# Reading a nanobody interface with a bacterial amidase

The target is an N-acetylmuramoyl-L-alanine amidase from Nocardiopsaceae: MVNIVSRADWGARKPRNRTTTTWSSRTEFVVHYSEGPTTQTPRQIQDFHMDGNGWSDIGYNFLVAADGTVYEGRGWLVIGAHASNHNTAGIGVCFIGRDGDATAAVRDSIREMYEEALRLGENELDKLGHRDVNSTDCPGDDLYAWVREGMPASGSGGAA

The starting binder is a nanobody: QVQLVESGGGVVQPGRSLRLSCAASGSISSLNVMGWYRQAPGKQRELVASIILEDDEINYADSVKGRFTISRDNSKNTMYLQMNSLKPEDTAVYYCYANDGGPEGPIFGSGGIYWGQGTQVTVSS

The nanobody's CDR2 loop lies against target residues Arg16 to Thr19, Gly54 to Ser56, and Asn85. Its CDR3 loop reaches toward the target's Ser34, Phe48, Tyr60, His82 and His130. Numbering runs sequentially along each chain, following no antibody scheme.

All structures and effects here are computer predictions, and none has been confirmed by experiment. Each mutant carries replacements in the nanobody and is compared with the parent, the best design up to that point.

## 1. Positions 104 and 105

Glu104 packs on target Ser34 and Cys138 and hydrogen-bonds to Thr136, while Gly105 pairs backbones with Ser34. What follows from glutamate 104 to tryptophan with glycine 105 to leucine?

The modelled interaction gets weaker, and no reliable pose emerges. Added bulk or the missing carboxylate could be responsible, but this pair cannot separate them.

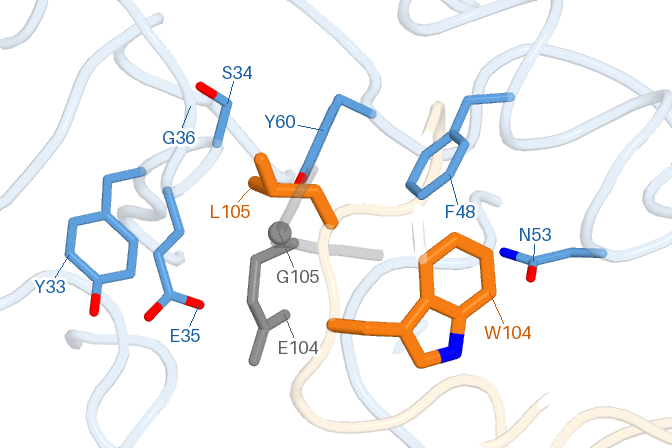
Trp104 and Leu105 overlaid on the parent's pose near target Ser34 and Phe48, with old side chains gray, new ones orange and target residues blue. Each close-up shows one of several predicted models, with close polar atoms joined by dashes; some don't hold up in repeat predictions, and the text doesn't count them.

## 2. Position 50

Ser50 rests on target Gly54 and hydrogen-bonds to its backbone. How does serine 50 to aspartate fare?

It weakens the modelled interaction and leaves the pose uncertain. A charged carboxylate probably suits this close backbone contact less well than a small hydroxyl.

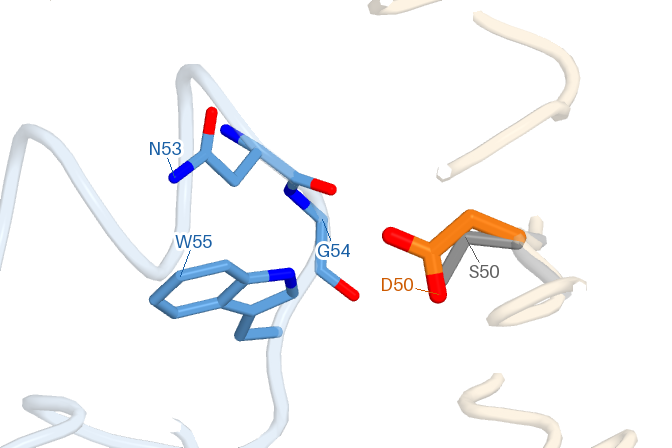
Serine 50 to aspartate, overlaid on the parent's pose beside target Gly54 and Trp55.

## 3. Positions 58 and 105

Ile58 and Gly105 make backbone hydrogen bonds to target Asn17 and Ser34, respectively. What comes of isoleucine 58 to leucine with glycine 105 to leucine?

The modelled interaction gets stronger, and this mutant becomes the parent. Both bonds survive, and Leu105 adds packing on target Gly36, although binder Asn59 and Glu104 lose some contacts. The new packing may help, but neither replacement earns the credit alone. Since Leu105 fits here, Trp104 is the likelier problem in mutant 1.

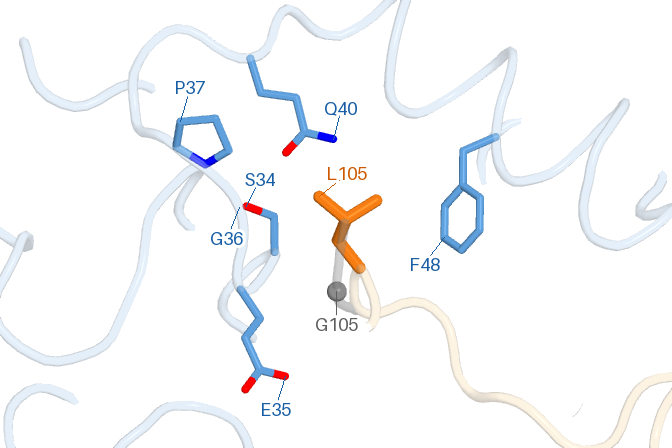
Glycine 105 to leucine near target Ser34, Glu35 and Gly36.

## 4. Position 97

Tyr97 hydrogen-bonds to the backbone of target Gly52 and packs on Asn53. What is the effect of tyrosine 97 to methionine?

The modelled interaction becomes much stronger, and Met97 is carried forward. It only brushes target Asn53 and Gly54, but binder Asn32 gains a hydrogen bond to target Trp55, and binder Glu57 gains one to the backbone of target Thr19. A slimmer, flexible side chain may let the nanobody settle more favorably.

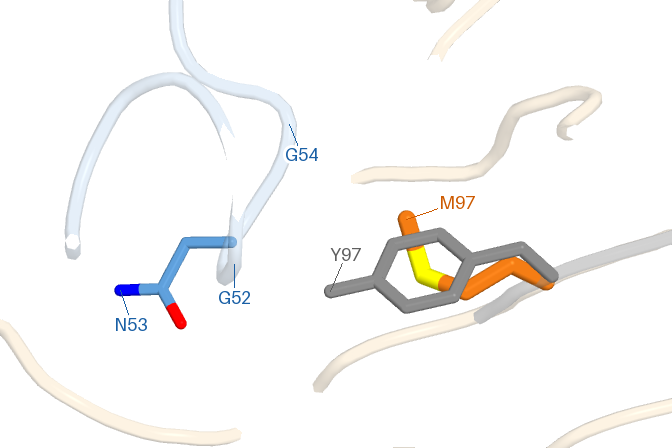
Tyrosine 97 to methionine beside target Gly52, Asn53 and Gly54.

## 5. Positions 58 and 103

Leu58 bonds through its backbone to target Asn17. Pro103 does likewise to target His49 and nestles among Trp55, Tyr60, His82 and His130. What happens with leucine 58 to threonine plus proline 103 to phenylalanine?

A far weaker modelled interaction results, with no dependable pose. Phenylalanine may overfill the proline's aromatic pocket, though threonine could also contribute.

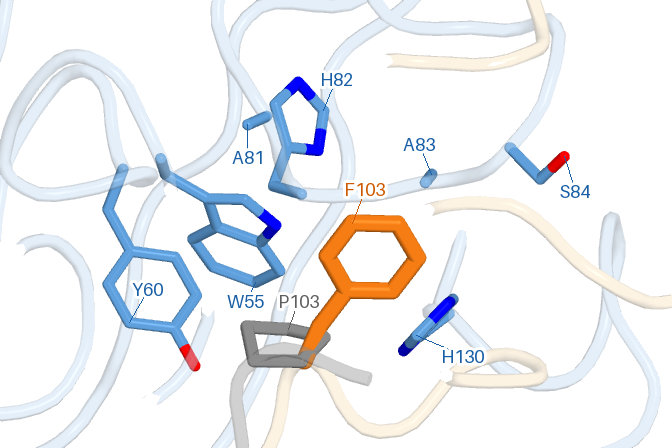
Proline 103 to phenylalanine among target Trp55, Tyr60, His82 and His130.

## 6. Positions 99 and 101

Asn99 hydrogen-bonds to target Asn53, and Gly101 grazes target Trp55. How do asparagine 99 to arginine and glycine 101 to tryptophan perform together?

They make the modelled interaction much weaker. Arg99 keeps the bond and adds packing on Asn53, while Trp101 still only grazes Trp55. Amid other shifts, binder Glu57 loses target Thr19 and binder Pro103 loses target His130. The two large side chains may disturb how the loops sit.

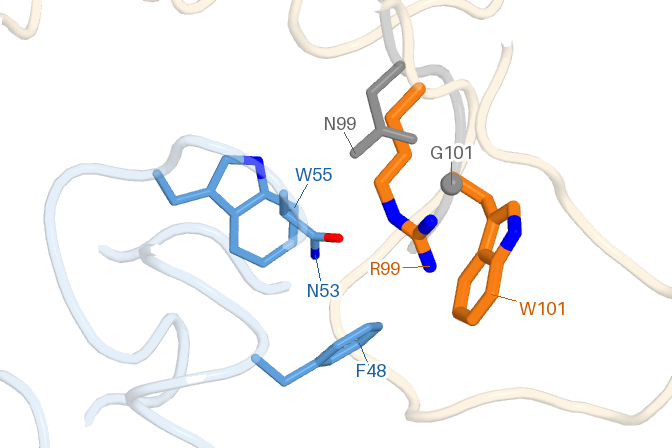
Asparagine 99 to arginine and glycine 101 to tryptophan near target Asn53 and Trp55.

## 7. Position 103

Pro103 occupies the pocket of target Trp55, Tyr60, His82 and His130. What does proline 103 to glutamine do?

The modelled interaction weakens sharply, and the nanobody cannot be placed with confidence. A flexible, polar chain probably lacks both the compact shape and the backbone restraint that proline supplies.

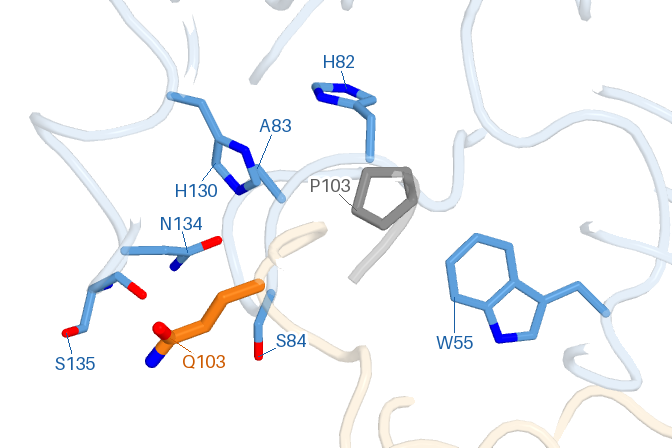
Proline 103 to glutamine, overlaid on the parent's pose near target Trp55, His82 and His130.

## 8. Position 104

In this parent, Glu104 packs on target Tyr33 and Cys138 and hydrogen-bonds to His130 and Thr136. Where does glutamate 104 to tyrosine lead?

It leads to a much weaker modelled interaction. Tyr104 makes only glancing contact with target Tyr60, and binder Pro103 loses its hold on target His49 and Trp55. Together with mutant 1, this suggests that an aromatic ring cannot stand in for the carboxylate anchoring the loop tip.

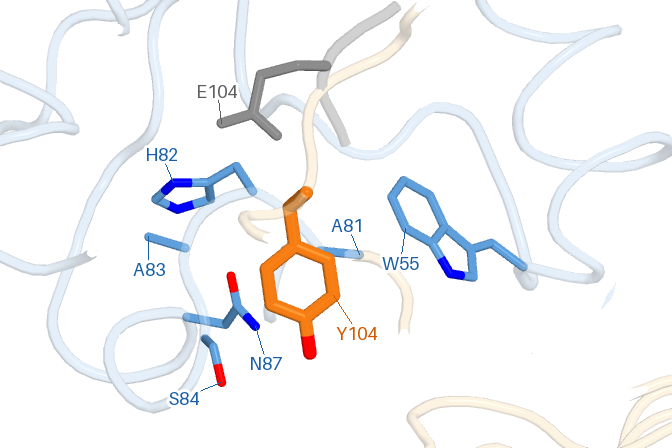
Glutamate 104 to tyrosine near target Trp55 and His82, with the parent overlaid on the mutant's pose.

## 9. Position 58

Leu58 meets target Asn17 through a backbone hydrogen bond. Does leucine 58 to glutamine matter?

It does: the modelled interaction gets weaker. That bond persists and binder Tyr37 and Ser50 gain contacts, but binder Glu57 loses its bond to the backbone of target Thr19. The effect seems indirect, perhaps through the shape of CDR2.

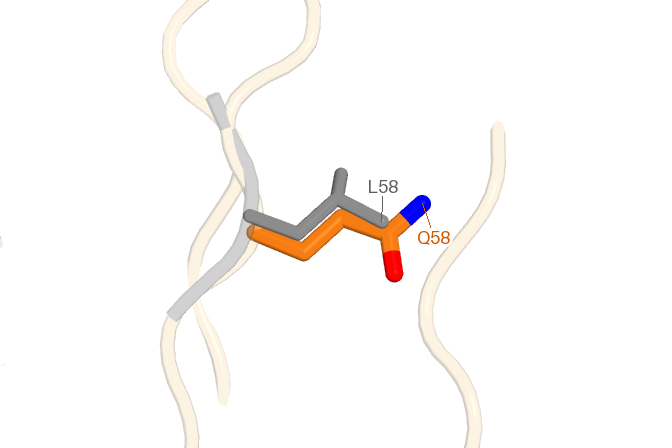
Leucine 58 to glutamine, with no target residue near enough to show.

## 10. Positions 50 and 102

Ser50 hydrogen-bonds to the backbone of target Gly54, while Gly102 lightly touches target Asn53 and Trp55. What results from serine 50 to glutamate with glycine 102 to lysine?

The modelled interaction is far weaker, without a trustworthy pose. Glutamate may repeat aspartate's difficulty at position 50, and lysine may crowd the CDR3 turn.

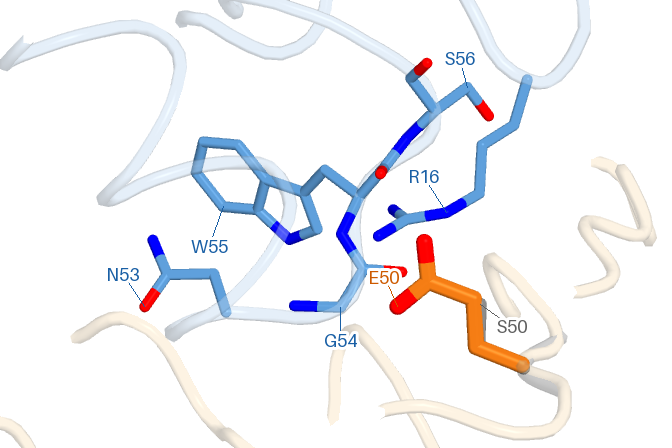
Serine 50 to glutamate, overlaid on the parent's pose near target Gly54, Trp55 and Ser56.

## 11. Position 52

Ile52 packs on target Trp55. How does the interface respond to isoleucine 52 to valine?

The modelled interaction gets weaker. Val52 no longer packs on Trp55 and merely skims target Ser56. One carbon shorter, it apparently cannot reach the indole ring.

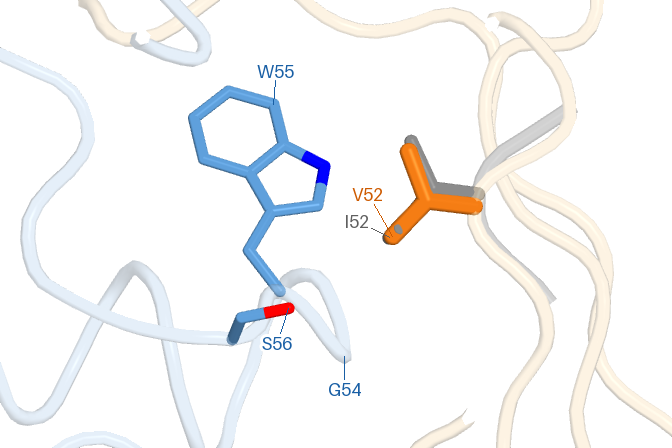
Isoleucine 52 to valine beside target Trp55 and Ser56.

## 12. Positions 52 and 106

Ile52 leans on target Trp55, and Pro106 on target Phe48. What about isoleucine 52 to serine with proline 106 to leucine?

Here the modelled interaction becomes much weaker. Leu106 still packs on Phe48, but Ser52 has no lasting contact, and the hydrogen bonds from binder Asn32 to target Trp55 and from binder Glu57 to target Thr19 vanish. Lost nonpolar packing would fit the valine result, although removing a proline may also cost something.

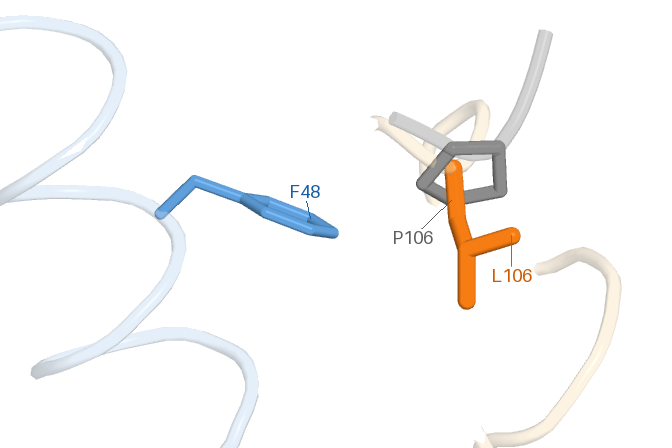
Proline 106 to leucine next to target Phe48.

## 13. Position 54

The binder's Glu54 hydrogen-bonds to target Asn87 and the backbone of Asn85. What does glutamate 54 to valine bring?

It greatly weakens the modelled interaction. Val54 makes no consistent contact, and binder Asn32 and Glu57 lose bonds, while Tyr37 and Asn59 gain some. A short hydrocarbon side chain cannot hydrogen-bond, so this edge of CDR2 probably loses its anchor.

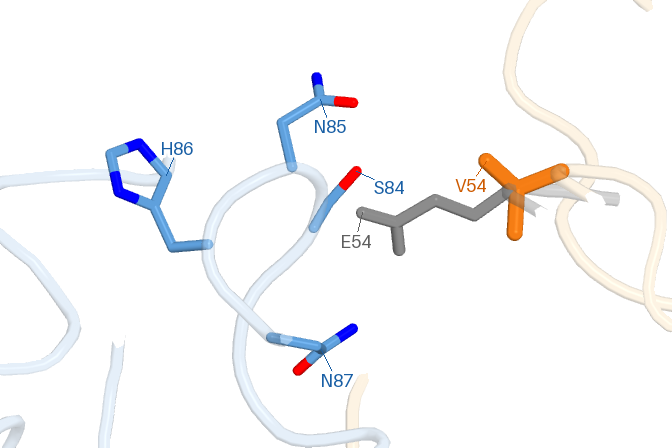
Glutamate 54 to valine near target Asn85 and Asn87.

## 14. Position 52

The parent's Ile52 sits against target Trp55. How does isoleucine 52 to tyrosine compare?

The modelled interaction is much weaker, and no convincing pose is found. Tyrosine is probably too bulky. With the smaller replacements also faring worse, this spot appears to select closely for size.

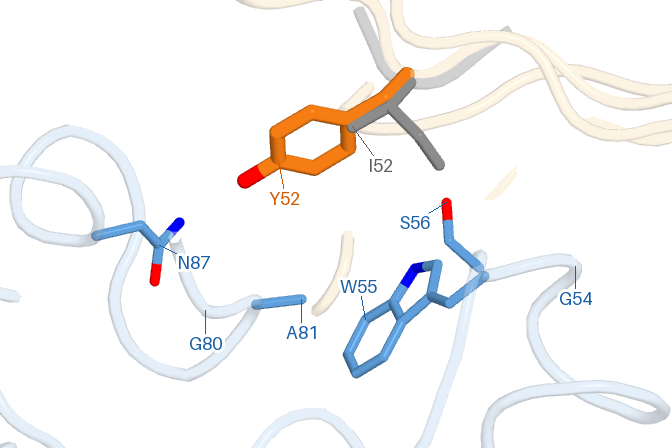
Isoleucine 52 to tyrosine, overlaid on the parent's pose near target Trp55 and Ser56.

## 15. Position 105

Leu105 pairs backbones with target Ser34 and packs on Gly36. What follows from leucine 105 to serine?

A weaker modelled interaction follows. Ser105 keeps the backbone bond but packs on target Phe48 instead of Gly36, and binder Asn32 and Glu57 lose bonds. This supports a role for leucine's nonpolar reach in mutant 3.

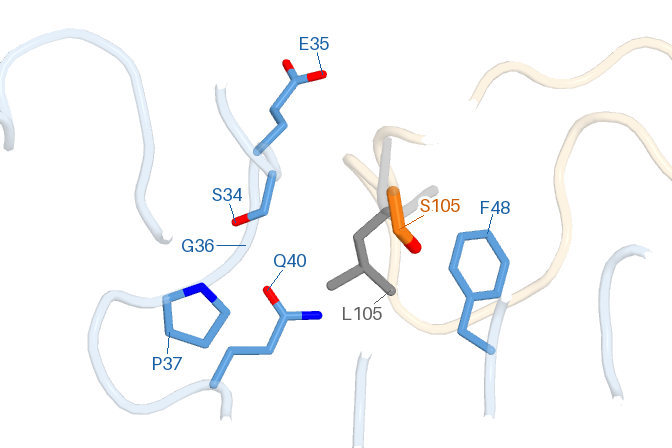
Leucine 105 to serine near target Ser34, Gly36 and Phe48.

## 16. Position 57

Glu57 packs on target Asn17 and hydrogen-bonds to Ser56 and to both the side chain and backbone of Thr19. What is the outcome of glutamate 57 to tryptophan?

The modelled interaction gets far weaker and the pose becomes unreliable. A bulky indole is unlikely to reproduce the carboxylate's network in this polar patch.

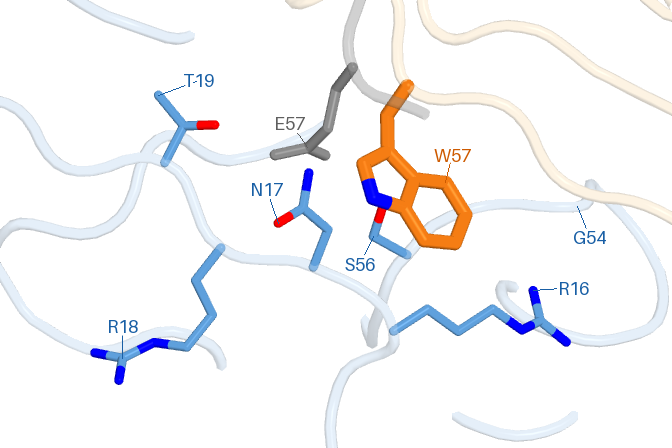
Glutamate 57 to tryptophan near target Asn17, Thr19 and Ser56.

## 17. Position 103

Pro103 bonds through its backbone to target His49 and packs on Trp55, Tyr60, His82 and His130. How does proline 103 to valine turn out?

The modelled interaction weakens greatly. Val103 retains most contacts and adds a backbone bond to target Tyr60, but loses His130, and contacts shift elsewhere. Local contacts hardly explain so large a drop. Proline's rigid ring, absent from every replacement tried here, may be what holds the loop in shape.

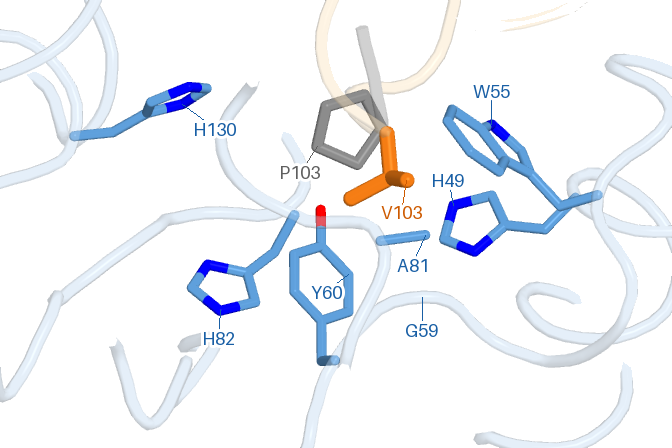
Proline 103 to valine among target His49, Trp55, Tyr60 and His82.

## 18. Position 55

The binder's Asp55 has no persistent contact with the target. What effect does aspartate 55 to glycine have?

The modelled interaction gets stronger, and the replacement is kept. Gly55 makes no persistent contact either, but nearby binder Glu57 now packs on target Arg18. Glycine may ease the CDR2 turn into a better position.

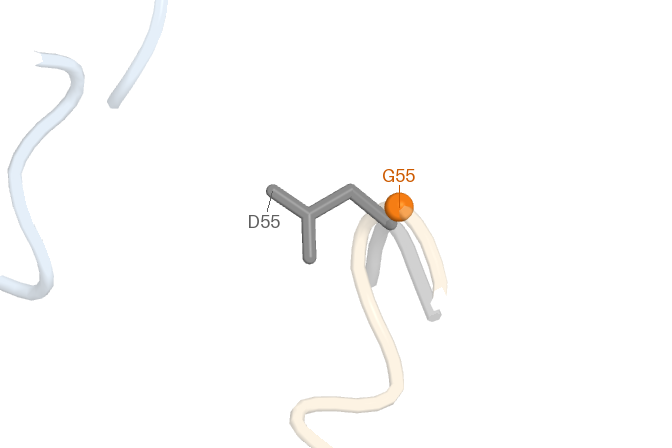
Aspartate 55 to glycine, with no target residue within drawing range.

## What this target wants from a binder

Mutant 18 is the best design overall: QVQLVESGGGVVQPGRSLRLSCAASGSISSLNVMGWYRQAPGKQRELVASIILEGDELNYADSVKGRFTISRDNSKNTMYLQMNSLKPEDTAVYYCMANDGGPELPIFGSGGIYWGQGTQVTVSS

It carries Gly55, Leu58, Met97 and Leu105. Its modelled interaction is much stronger than the starting nanobody's, and its interface is predicted with confidence.

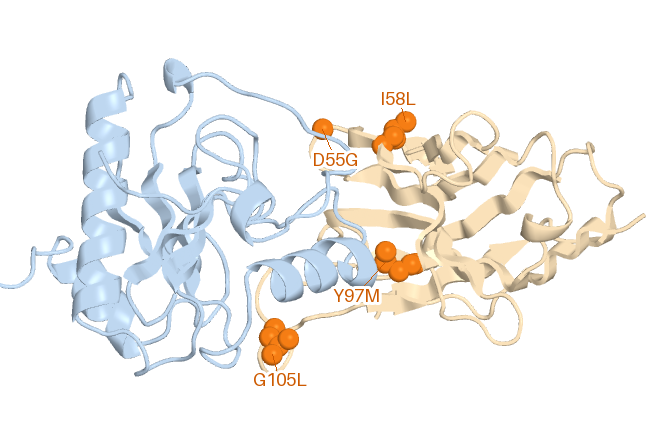
The final complex, with the target pale blue, the binder pale orange and side chains that differ from the start as orange spheres.

In CDR3, the predictions favor a compact, rigid proline at 103 for the target's Trp55, Tyr60, His82 and His130 pocket. They favor a carboxylate at 104 for target His130 and Thr136, and leucine at 105 against target Gly36.

In CDR2, they favor a small hydroxyl at 50 facing target Gly54, and isoleucine at 52 on target Trp55. Glutamate suits both 54, for target Asn85 and Asn87, and 57, for target Thr19 and Ser56. Methionine at 97, glycine at 55 and leucine at 58 appear to act indirectly, by helping these contacts settle.

The predictions argue against aromatic replacements at 52, 57 and 104, acidic residues at 50, smaller side chains at 52 and giving up Pro103. Throughout, fit and loop shape seem to matter more than added bulk.